Substitutions in a 64-residue minibinder against a Bacillales glutamate ligase domain-containing protein

The target is a glutamate ligase domain-containing protein from Bacillales, and the sequence shown may be one domain of it.

Target sequence: MAQLQMTGMRMEKVESEAGFTIINDAWNASPVSVRAAIETFEELQGYNRKFLVLGDMLELGELEKQFHREIGESINPDKVDYLFTLGELAKEMAIEATKKFKNTDRVKAFQHKKEAIQEIRKIIRSQDILLVKGSRGMQLEEIVWELS

Starting binder, the first parent: EREREREKVAEIIEVVEELLFYFFLIQIDADERGGDGEEREERNEEFLKAIERILFRKIKELSQ

Modelled complex:
């Protein structure tokens, strides 16, 4: 008998038909939760390339841009291969990350999920892993659905 | 003061729960993608060490 999925167990792992792994963590996003997710993701072993897909962190108040810039600054370009952002606030993450990633092809900011999905499909391969995270209002689970 | 300490403990527990999900649902549950059980055990051990470092860093930050 299947047990009910609890709200606190929101993460799910999806194995795509193409052989890459998707971590769907698109339930909420705060600076603390996003930092923890990124640091843990950076340490995963046994995958080829690592893709971060990050959306806006909503309802953070007057310091919202600073919070997004700090996330972007924290991402380690030696442990994350690609960063794709969705939304105006998450664009601040991409701008800051570009300072450390040195190759602008590894960091791209998008306003529309369809464009991000198209770019991911061109690049992602079997054995890669992708983390999708952002505020619930960003509905980033749509990216997980389309890439599955 | 007491209430703030409770908030710090709750945050640590939340981080631990998230780290355990990554370990059991992502790292351990991952299909072997080349290599044998010894290689998988080494990868899992390395990831567990990394999780430990992340947790200790968070505890240190909260102990301030």

The structures are computed, and so is every effect on binding given here: each is a judgement drawn from how a structure prediction model scored the interface, not a laboratory measurement.

Q: Trial 1. Indicate whether I26Y/R43M, one substitution in each binder helix, raises, lowers, or preserves predicted binding to the target.

A: Lowers it, by prediction, so the parent stays. In the parent, I26 nestles among the target's K13, I23, L44 and Y47, while R43 rests against the target's Q45. The variant has no reliable predicted placement, so its new contacts cannot be read. Tyrosine is larger than isoleucine and carries a hydroxyl, which may suit this mostly nonpolar spot poorly, but R43M changed too and the two are not separated.

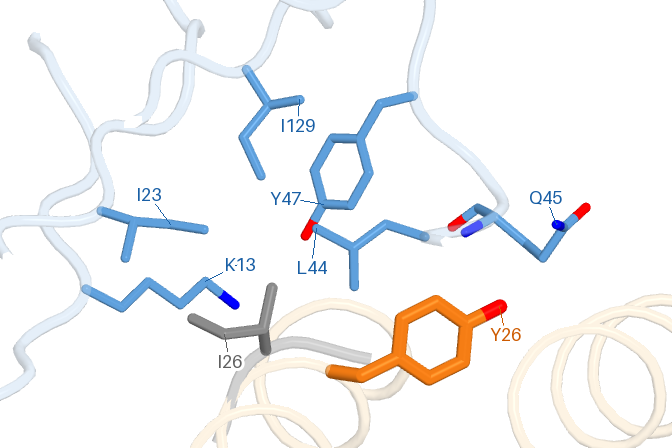
Close-up of I26Y modelled onto the parent's pose, with the old side chain gray, the new one orange and the target's K13, I23, L44 and Y47 among the residues in blue. The close-ups each come from a single predicted structure, whose polar contacts are dashed; a bond that most other predictions lack is treated as absent in the text.

Q: Trial 2. How would you characterise the predicted impact of E11I/D29Q, both in the binder's first helix, on the bound state?

A: The bound state is predicted to be strongly destabilised, and the parent is kept. E11 lies against the target's V32, and D29 forms a salt bridge with the target's K13. Glutamine has no charge, so Q29 cannot make that salt bridge, which may be part of the loss. The model gives no trustworthy pose for the pair, and E11I could be equally to blame.

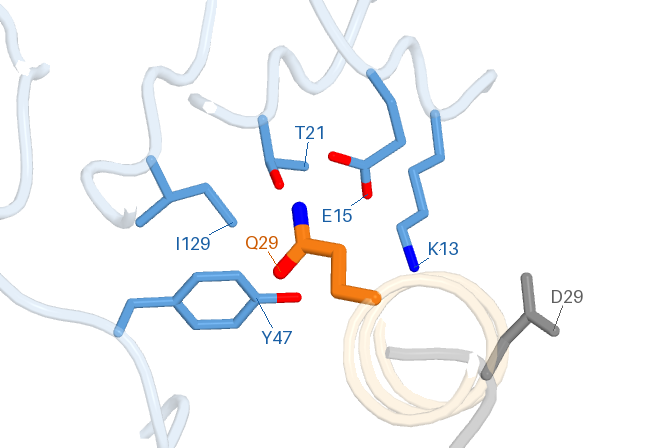
Close-up of D29Q modelled onto the parent's pose, with the target's K13, E15 and Y47 among the residues drawn.

Q: Trial 3. Please excuse the basic question, but what does L25I/F47L, one substitution in each helix, do to predicted affinity for the target?

A: It leaves it about the same, so the parent does not change. Residue 25 only grazes the target's K13 before and after. F47 packs on the target's T40, E43 and L44, whereas L47 makes only slight contact with them. Elsewhere I26 loses Y47, Q27 loses Q45, and R33 loses its salt bridge with E15. So much lost contact would suggest a worse result; the contacts do not explain the even one.

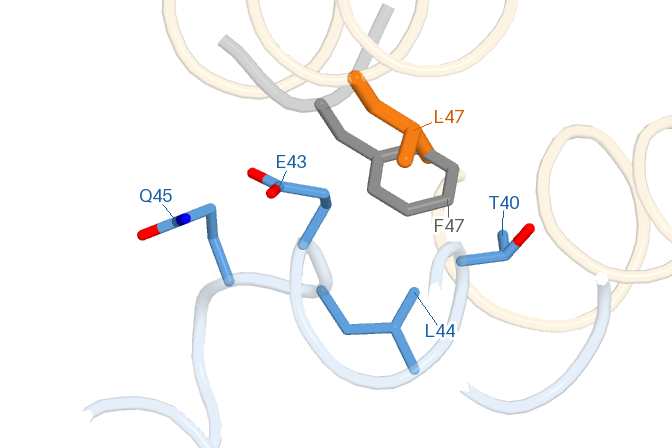
Close-up of F47L, with the target's T40, E43, L44 and Q45 drawn.

Q: Trial 4. Is R33K/F47L, the first in the loop between the helices and the second in helix 2, likely to make the binder stickier toward the target?

A: No, it is predicted to be less sticky, and the parent stands. R33 has a salt bridge with the target's E15 and a hydrogen bond to its Q127; F47 packs on T40, E43 and L44. Lysine keeps the positive charge of arginine, so charge alone does not account for the drop. With no dependable pose for the variant, the cause stays open.

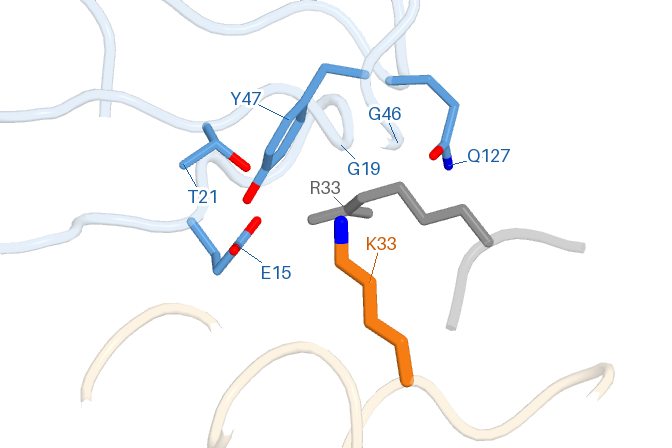
Close-up of R33K modelled onto the parent's pose, with the target's E15, Y47 and Q127 among the residues drawn.

Q: Trial 5. Indicate whether E11M/K58P, one substitution in each helix, raises, lowers, or preserves predicted binding to the target.

A: Lowers it, and by a large predicted margin; the parent is retained. E11 packs on the target's V32, which K58 only just reaches from helix 2. Neither old contact is extensive. A likelier culprit is proline, which disfavours a helix when placed inside one and may disturb the binder's own fold. The variant's pose is too uncertain to test this, and E11M may contribute.

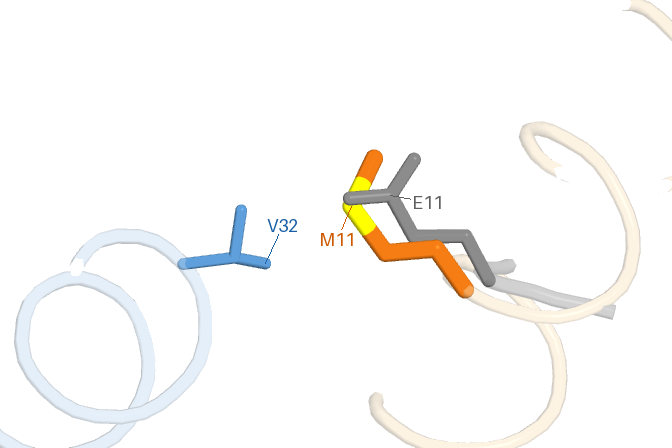
Close-up of E11M modelled onto the parent's pose, with the target's V32 drawn.

Q: Trial 6. How would you characterise the predicted impact of A30R/I54R, in the loop and helix 2, on the bound state?

A: The bound state is predicted to be strongly destabilised, and the parent carries on. A30 sits against the target's Y47 and I54 against its E39. Both substitutions put a long, charged side chain where a smaller nonpolar one was packed, which probably costs more than any attraction between R54 and E39 returns. No convincing pose emerges, and the two changes cannot be told apart.

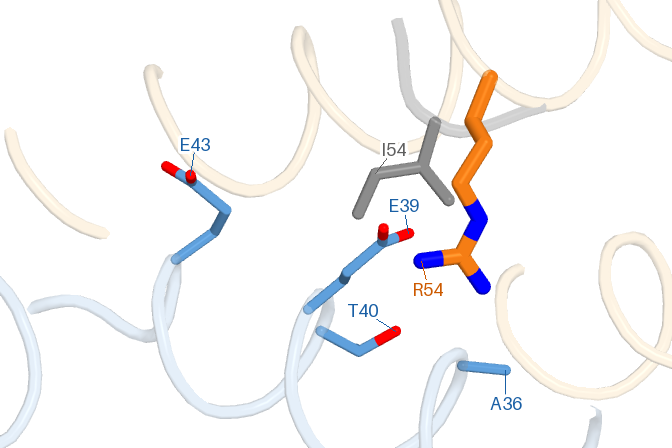
Close-up of I54R modelled onto the parent's pose, with the target's A36, E39, T40 and E43 drawn.

Q: Trial 7. Please excuse the basic question, but what does L19M/I54L, one substitution in each helix, do to predicted affinity for the target?

A: It reduces it, so the parent remains. L19 packs on the target's T40, and I54 on its E39. Both replacements are nonpolar and close in size to the originals, so neither charge nor polarity accounts for the loss. The new contacts cannot be read with confidence, and the old ones offer no explanation.

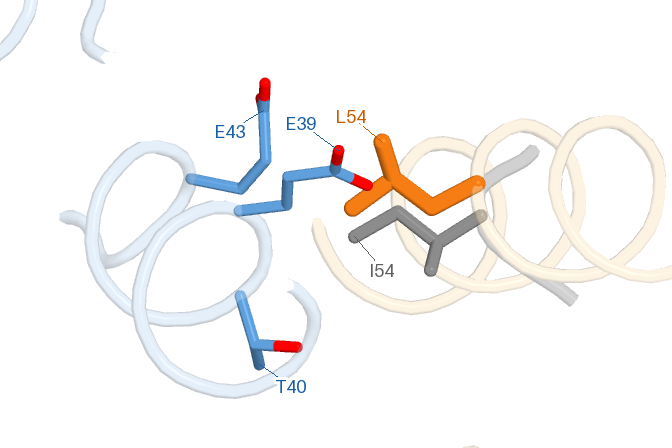
Close-up of I54L, with the target's E39, T40 and E43 drawn.

Q: Trial 8. Is L19M/K58F, one substitution in each helix, likely to make the binder stickier toward the target?

A: Yes, likely much stickier by prediction, and the pair becomes the new parent. K58 had hardly met the target; F58 packs on V32, R35, A36 and E39. M19 touches T40 less than L19 did. E14 now packs on S33 and E61 forms a salt bridge with R35, while R33 loses its salt bridge with E15 and D29 comes near that same like-charged residue. The large aromatic ring covering V32 and A36 is a plausible source of the gain, though L19M came with it.

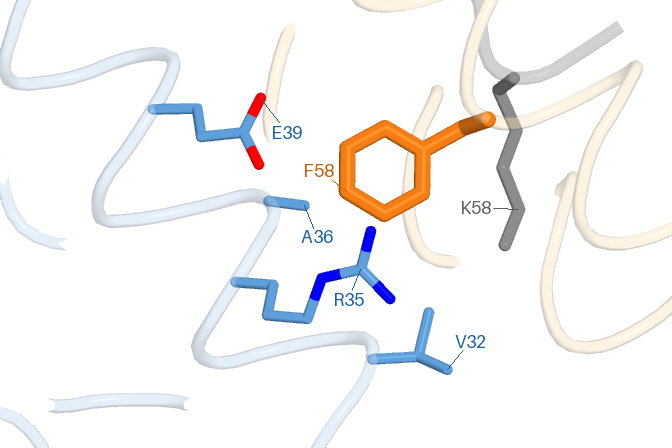
Close-up of K58F, with the target's V32, R35, A36 and E39 drawn.

Q: Trial 9. Indicate whether F21D/L25I, both in helix 1, raises, lowers, or preserves predicted binding to the target.

A: Raises it, by prediction, and both substitutions join the parent. F21 packed on the target's M11, E12 and I23; D21 keeps only M11. I25 now packs on M11 too, where L25 had just brushed K13. Y22 gains M11 and A37, and E14 gains a hydrogen bond to S30, while D29 loses its salt bridge with K13 and its like-charge clash with E15. The smaller D21 may leave M11 more open to its neighbours, but the pair is not separated.

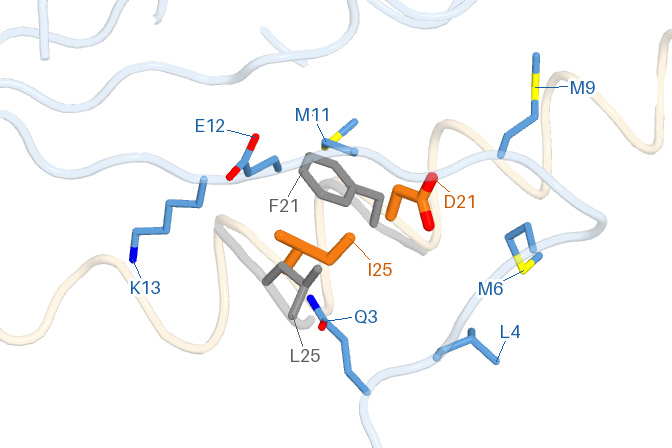
Close-up of F21D/L25I, with the target's M11, E12 and K13 among the residues drawn.

Q: Trial 10. How would you characterise the predicted impact of E18V/Y22M, both in helix 1, on the bound state?

A: The bound state is predicted to be essentially unaltered, so the parent is kept. V18 still packs on the target's A36 and A37, but gives up both the salt bridge E18 had with K133 and its like-charge closeness to D25; those may roughly cancel. M22 keeps M11, A37, T40, F41 and L44, losing I23 and the hydrogen bond to A37's backbone. I26 also drops M11, while F58 gains V32 and D29's backbone bonds to K13.

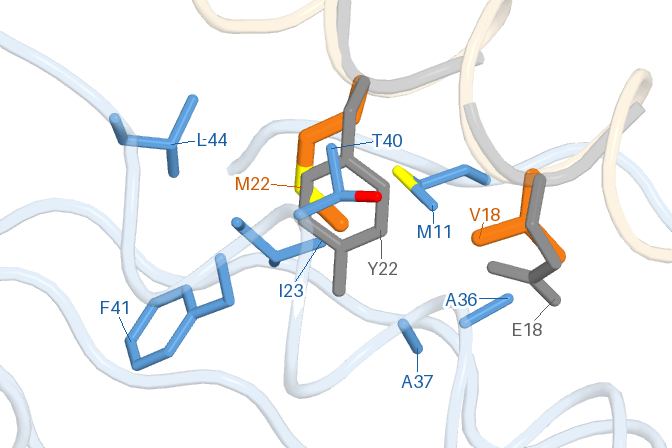
Close-up of Y22M/E18V, with the target's I23, A36, A37, F41 and L44 among the residues drawn.

Q: Trial 11. Please excuse the basic question, but what does M19L/Y22K, both in helix 1, do to predicted affinity for the target?

A: It reduces it greatly, and the parent holds. M19L restores the starting residue at a position that scarcely touches T40. Y22 is far more engaged, packing on the target's M11, I23, A37, T40, F41 and L44. A positive charge among so many nonpolar side chains is probably unfavourable. The variant's own pose is unreliable, so this remains an inference.

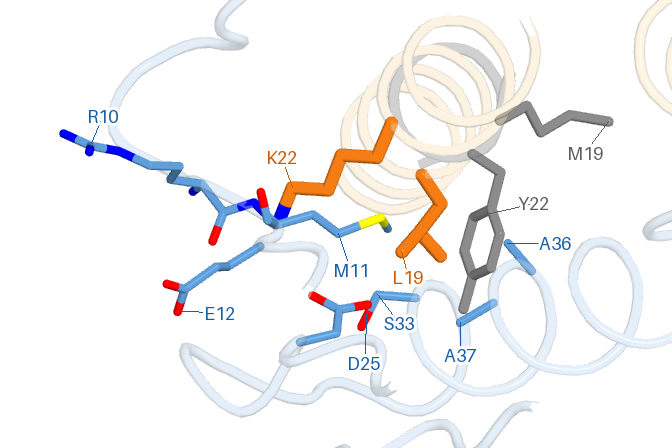
Close-up of Y22K/M19L modelled onto the parent's pose, with the target's M11, D25, A36 and A37 among the residues drawn.

Q: Trial 12. Is E11Q/R43M, one substitution in each helix, likely to make the binder stickier toward the target?

A: No, it is predicted to be far less sticky, and the parent stays in place. E11 packs on the target's V32, and R43 on its Q45. Glutamine nearly matches glutamate in size but lacks its charge, and methionine likewise removes the charge of arginine. Yet neither charge has a listed partner on the target, so the contacts do not explain so large a fall.

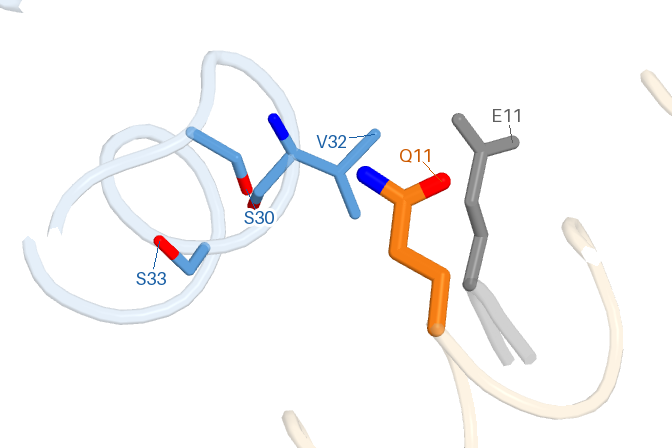
Close-up of E11Q modelled onto the parent's pose, with the target's S30, V32 and S33 drawn.

Q: Trial 13. Indicate whether E11A/F47L, one substitution in each helix, raises, lowers, or preserves predicted binding to the target.

A: Lowers it, again by a large predicted margin, leaving the parent as it was. E11 packs on the target's V32; F47 covers T40, E43 and L44. Both new side chains are smaller, so contact may be lost at both ends of the interface. No firm pose is available to confirm that, or to divide the loss between them.

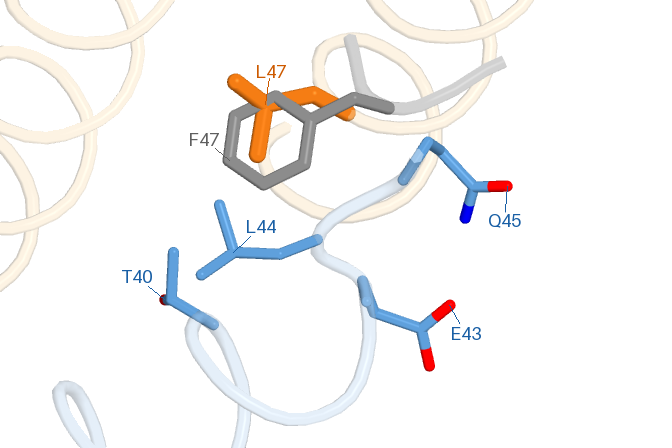
Close-up of F47L modelled onto the parent's pose, with the target's T40, E43, L44 and Q45 drawn.

Q: Trial 14. How would you characterise the predicted impact of E11M/R43L, one substitution in each helix, on the bound state?

A: The bound state is predicted to be strongly destabilised, and the parent is unchanged. Methionine could in principle pack on the target's V32, so lost nonpolar contact is a weak explanation. What I11, M11, Q11 and A11 share is the absence of glutamate's negative charge, which may matter in a way the contacts do not show. Each had a partner substitution, here R43L, which removes a charge beside Q45.

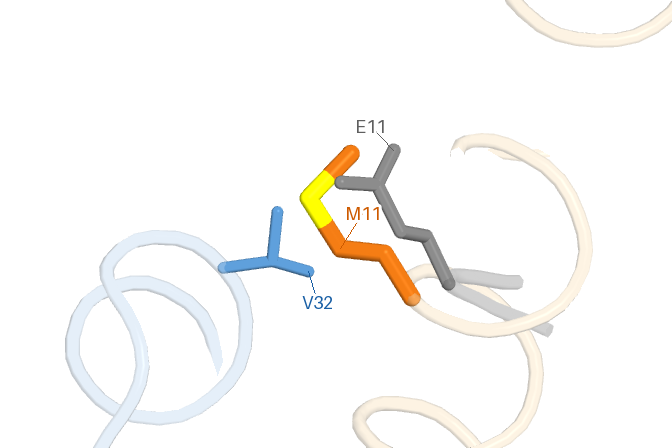
Close-up of E11M modelled onto the parent's pose, with the target's V32 drawn.

Q: Trial 15. Please excuse the basic question, but what does V15W/R33S, in helix 1 and the loop, do to predicted affinity for the target?

A: It reduces it greatly, so the parent persists. V15 packs on the target's A36, and R33 now packs on its Y47 and Q127. Tryptophan is much bulkier than valine and may not fit against the helix there, while serine is much shorter than arginine. The model finds no credible pose, and either change could be responsible.

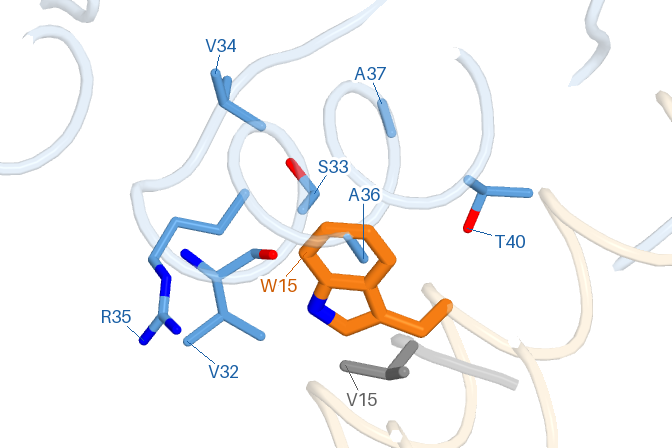
Close-up of V15W modelled onto the parent's pose, with the target's V32, R35, A36 and T40 among the residues drawn.

Q: Trial 16. Is Y22Q/F47I, one substitution in each helix, likely to make the binder stickier toward the target?

A: No, it is predicted to be far less sticky, and the parent survives. Y22 meets the target's M11, I23, A37, T40, F41 and L44, and F47 its T40, E43 and L44. Both substitutions remove an aromatic ring, and Q22 puts a polar group among nonpolar neighbours, a likely penalty. The variant's placement is unclear, so the shares are unknown.

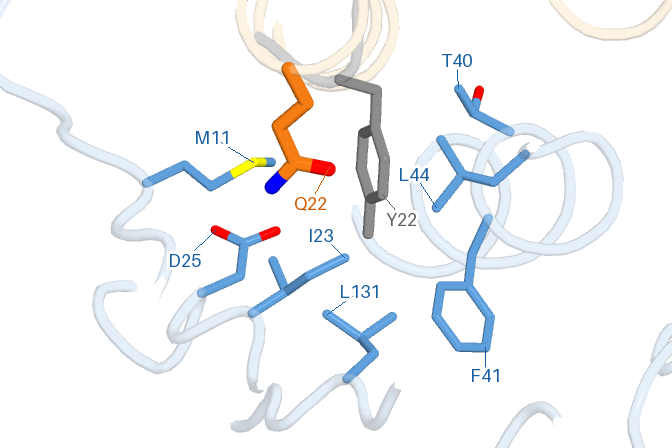
Close-up of Y22Q modelled onto the parent's pose, with the target's M11, I23, F41 and L44 among the residues drawn.

Q: Trial 17. Indicate whether E18T/L62I, one substitution in each helix, raises, lowers, or preserves predicted binding to the target.

A: Raises it, by prediction, and the pair enters the parent. T18 still packs on the target's A36 and A37, without E18's salt bridge to K133 or its closeness to D25. Relief from that like charge may help, though V18 shed it too and came out even alongside Y22M. I62 touches V32 less than L62 did. D29 regains its salt bridge with K13, and E14 loses its hydrogen bond to S30.

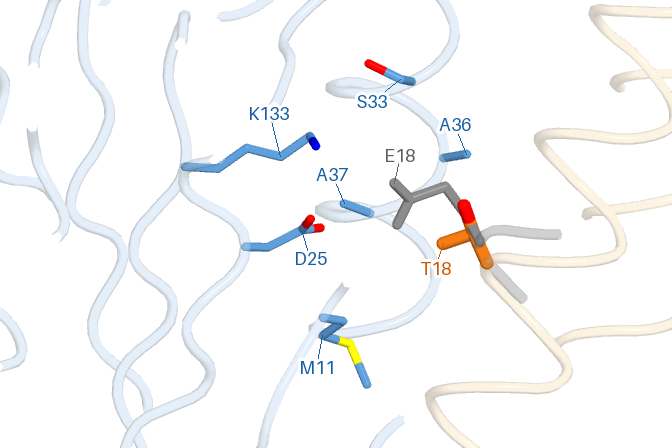
Close-up of E18T, with the target's D25, A36, A37 and K133 among the residues drawn.

The best design overall is the one from trial 17, predicted to be far better than the start. It carries E18T, L19M, F21D, L25I, K58F and L62I.

Best design: EREREREKVAEIIEVVETMLDYFFIIQIDADERGGDGEEREERNEEFLKAIERILFRFIKEISQ

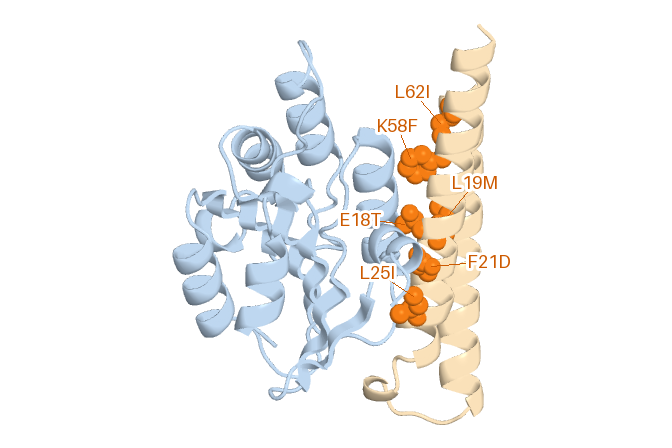
The whole final complex, with the target pale blue, the binder pale orange and the side chains that differ from the start shown as orange spheres.

What does this target want from a binder? The predictions favor nonpolar side chains against its own nonpolar patch: Y22 and I26 over M11, I23 and L44, with Y22 also reaching F41. At 22, methionine held even in company with E18V, but lysine and glutamine appeared in much worse pairs. F58, over R35, A36 and E39, belongs to the largest gain; avoid proline there. F47 looks worth keeping, though leucine once came out even. At 18, a small uncharged residue suits A36 and A37. At 15 and 30, keep the side chain small, and at 54 keep isoleucine.

Charges should face their opposites: D29 to K13, E17 to R10, R57 to E39 and E61 to R35. The predictions also favor keeping E11, R43 and R33, since every pair that replaced one of them did worse, for reasons the contacts leave partly unexplained. D21 and I25 improved the design together, so neither can be credited alone. Most of these lessons come from paired substitutions, and are best treated as leads to test one at a time.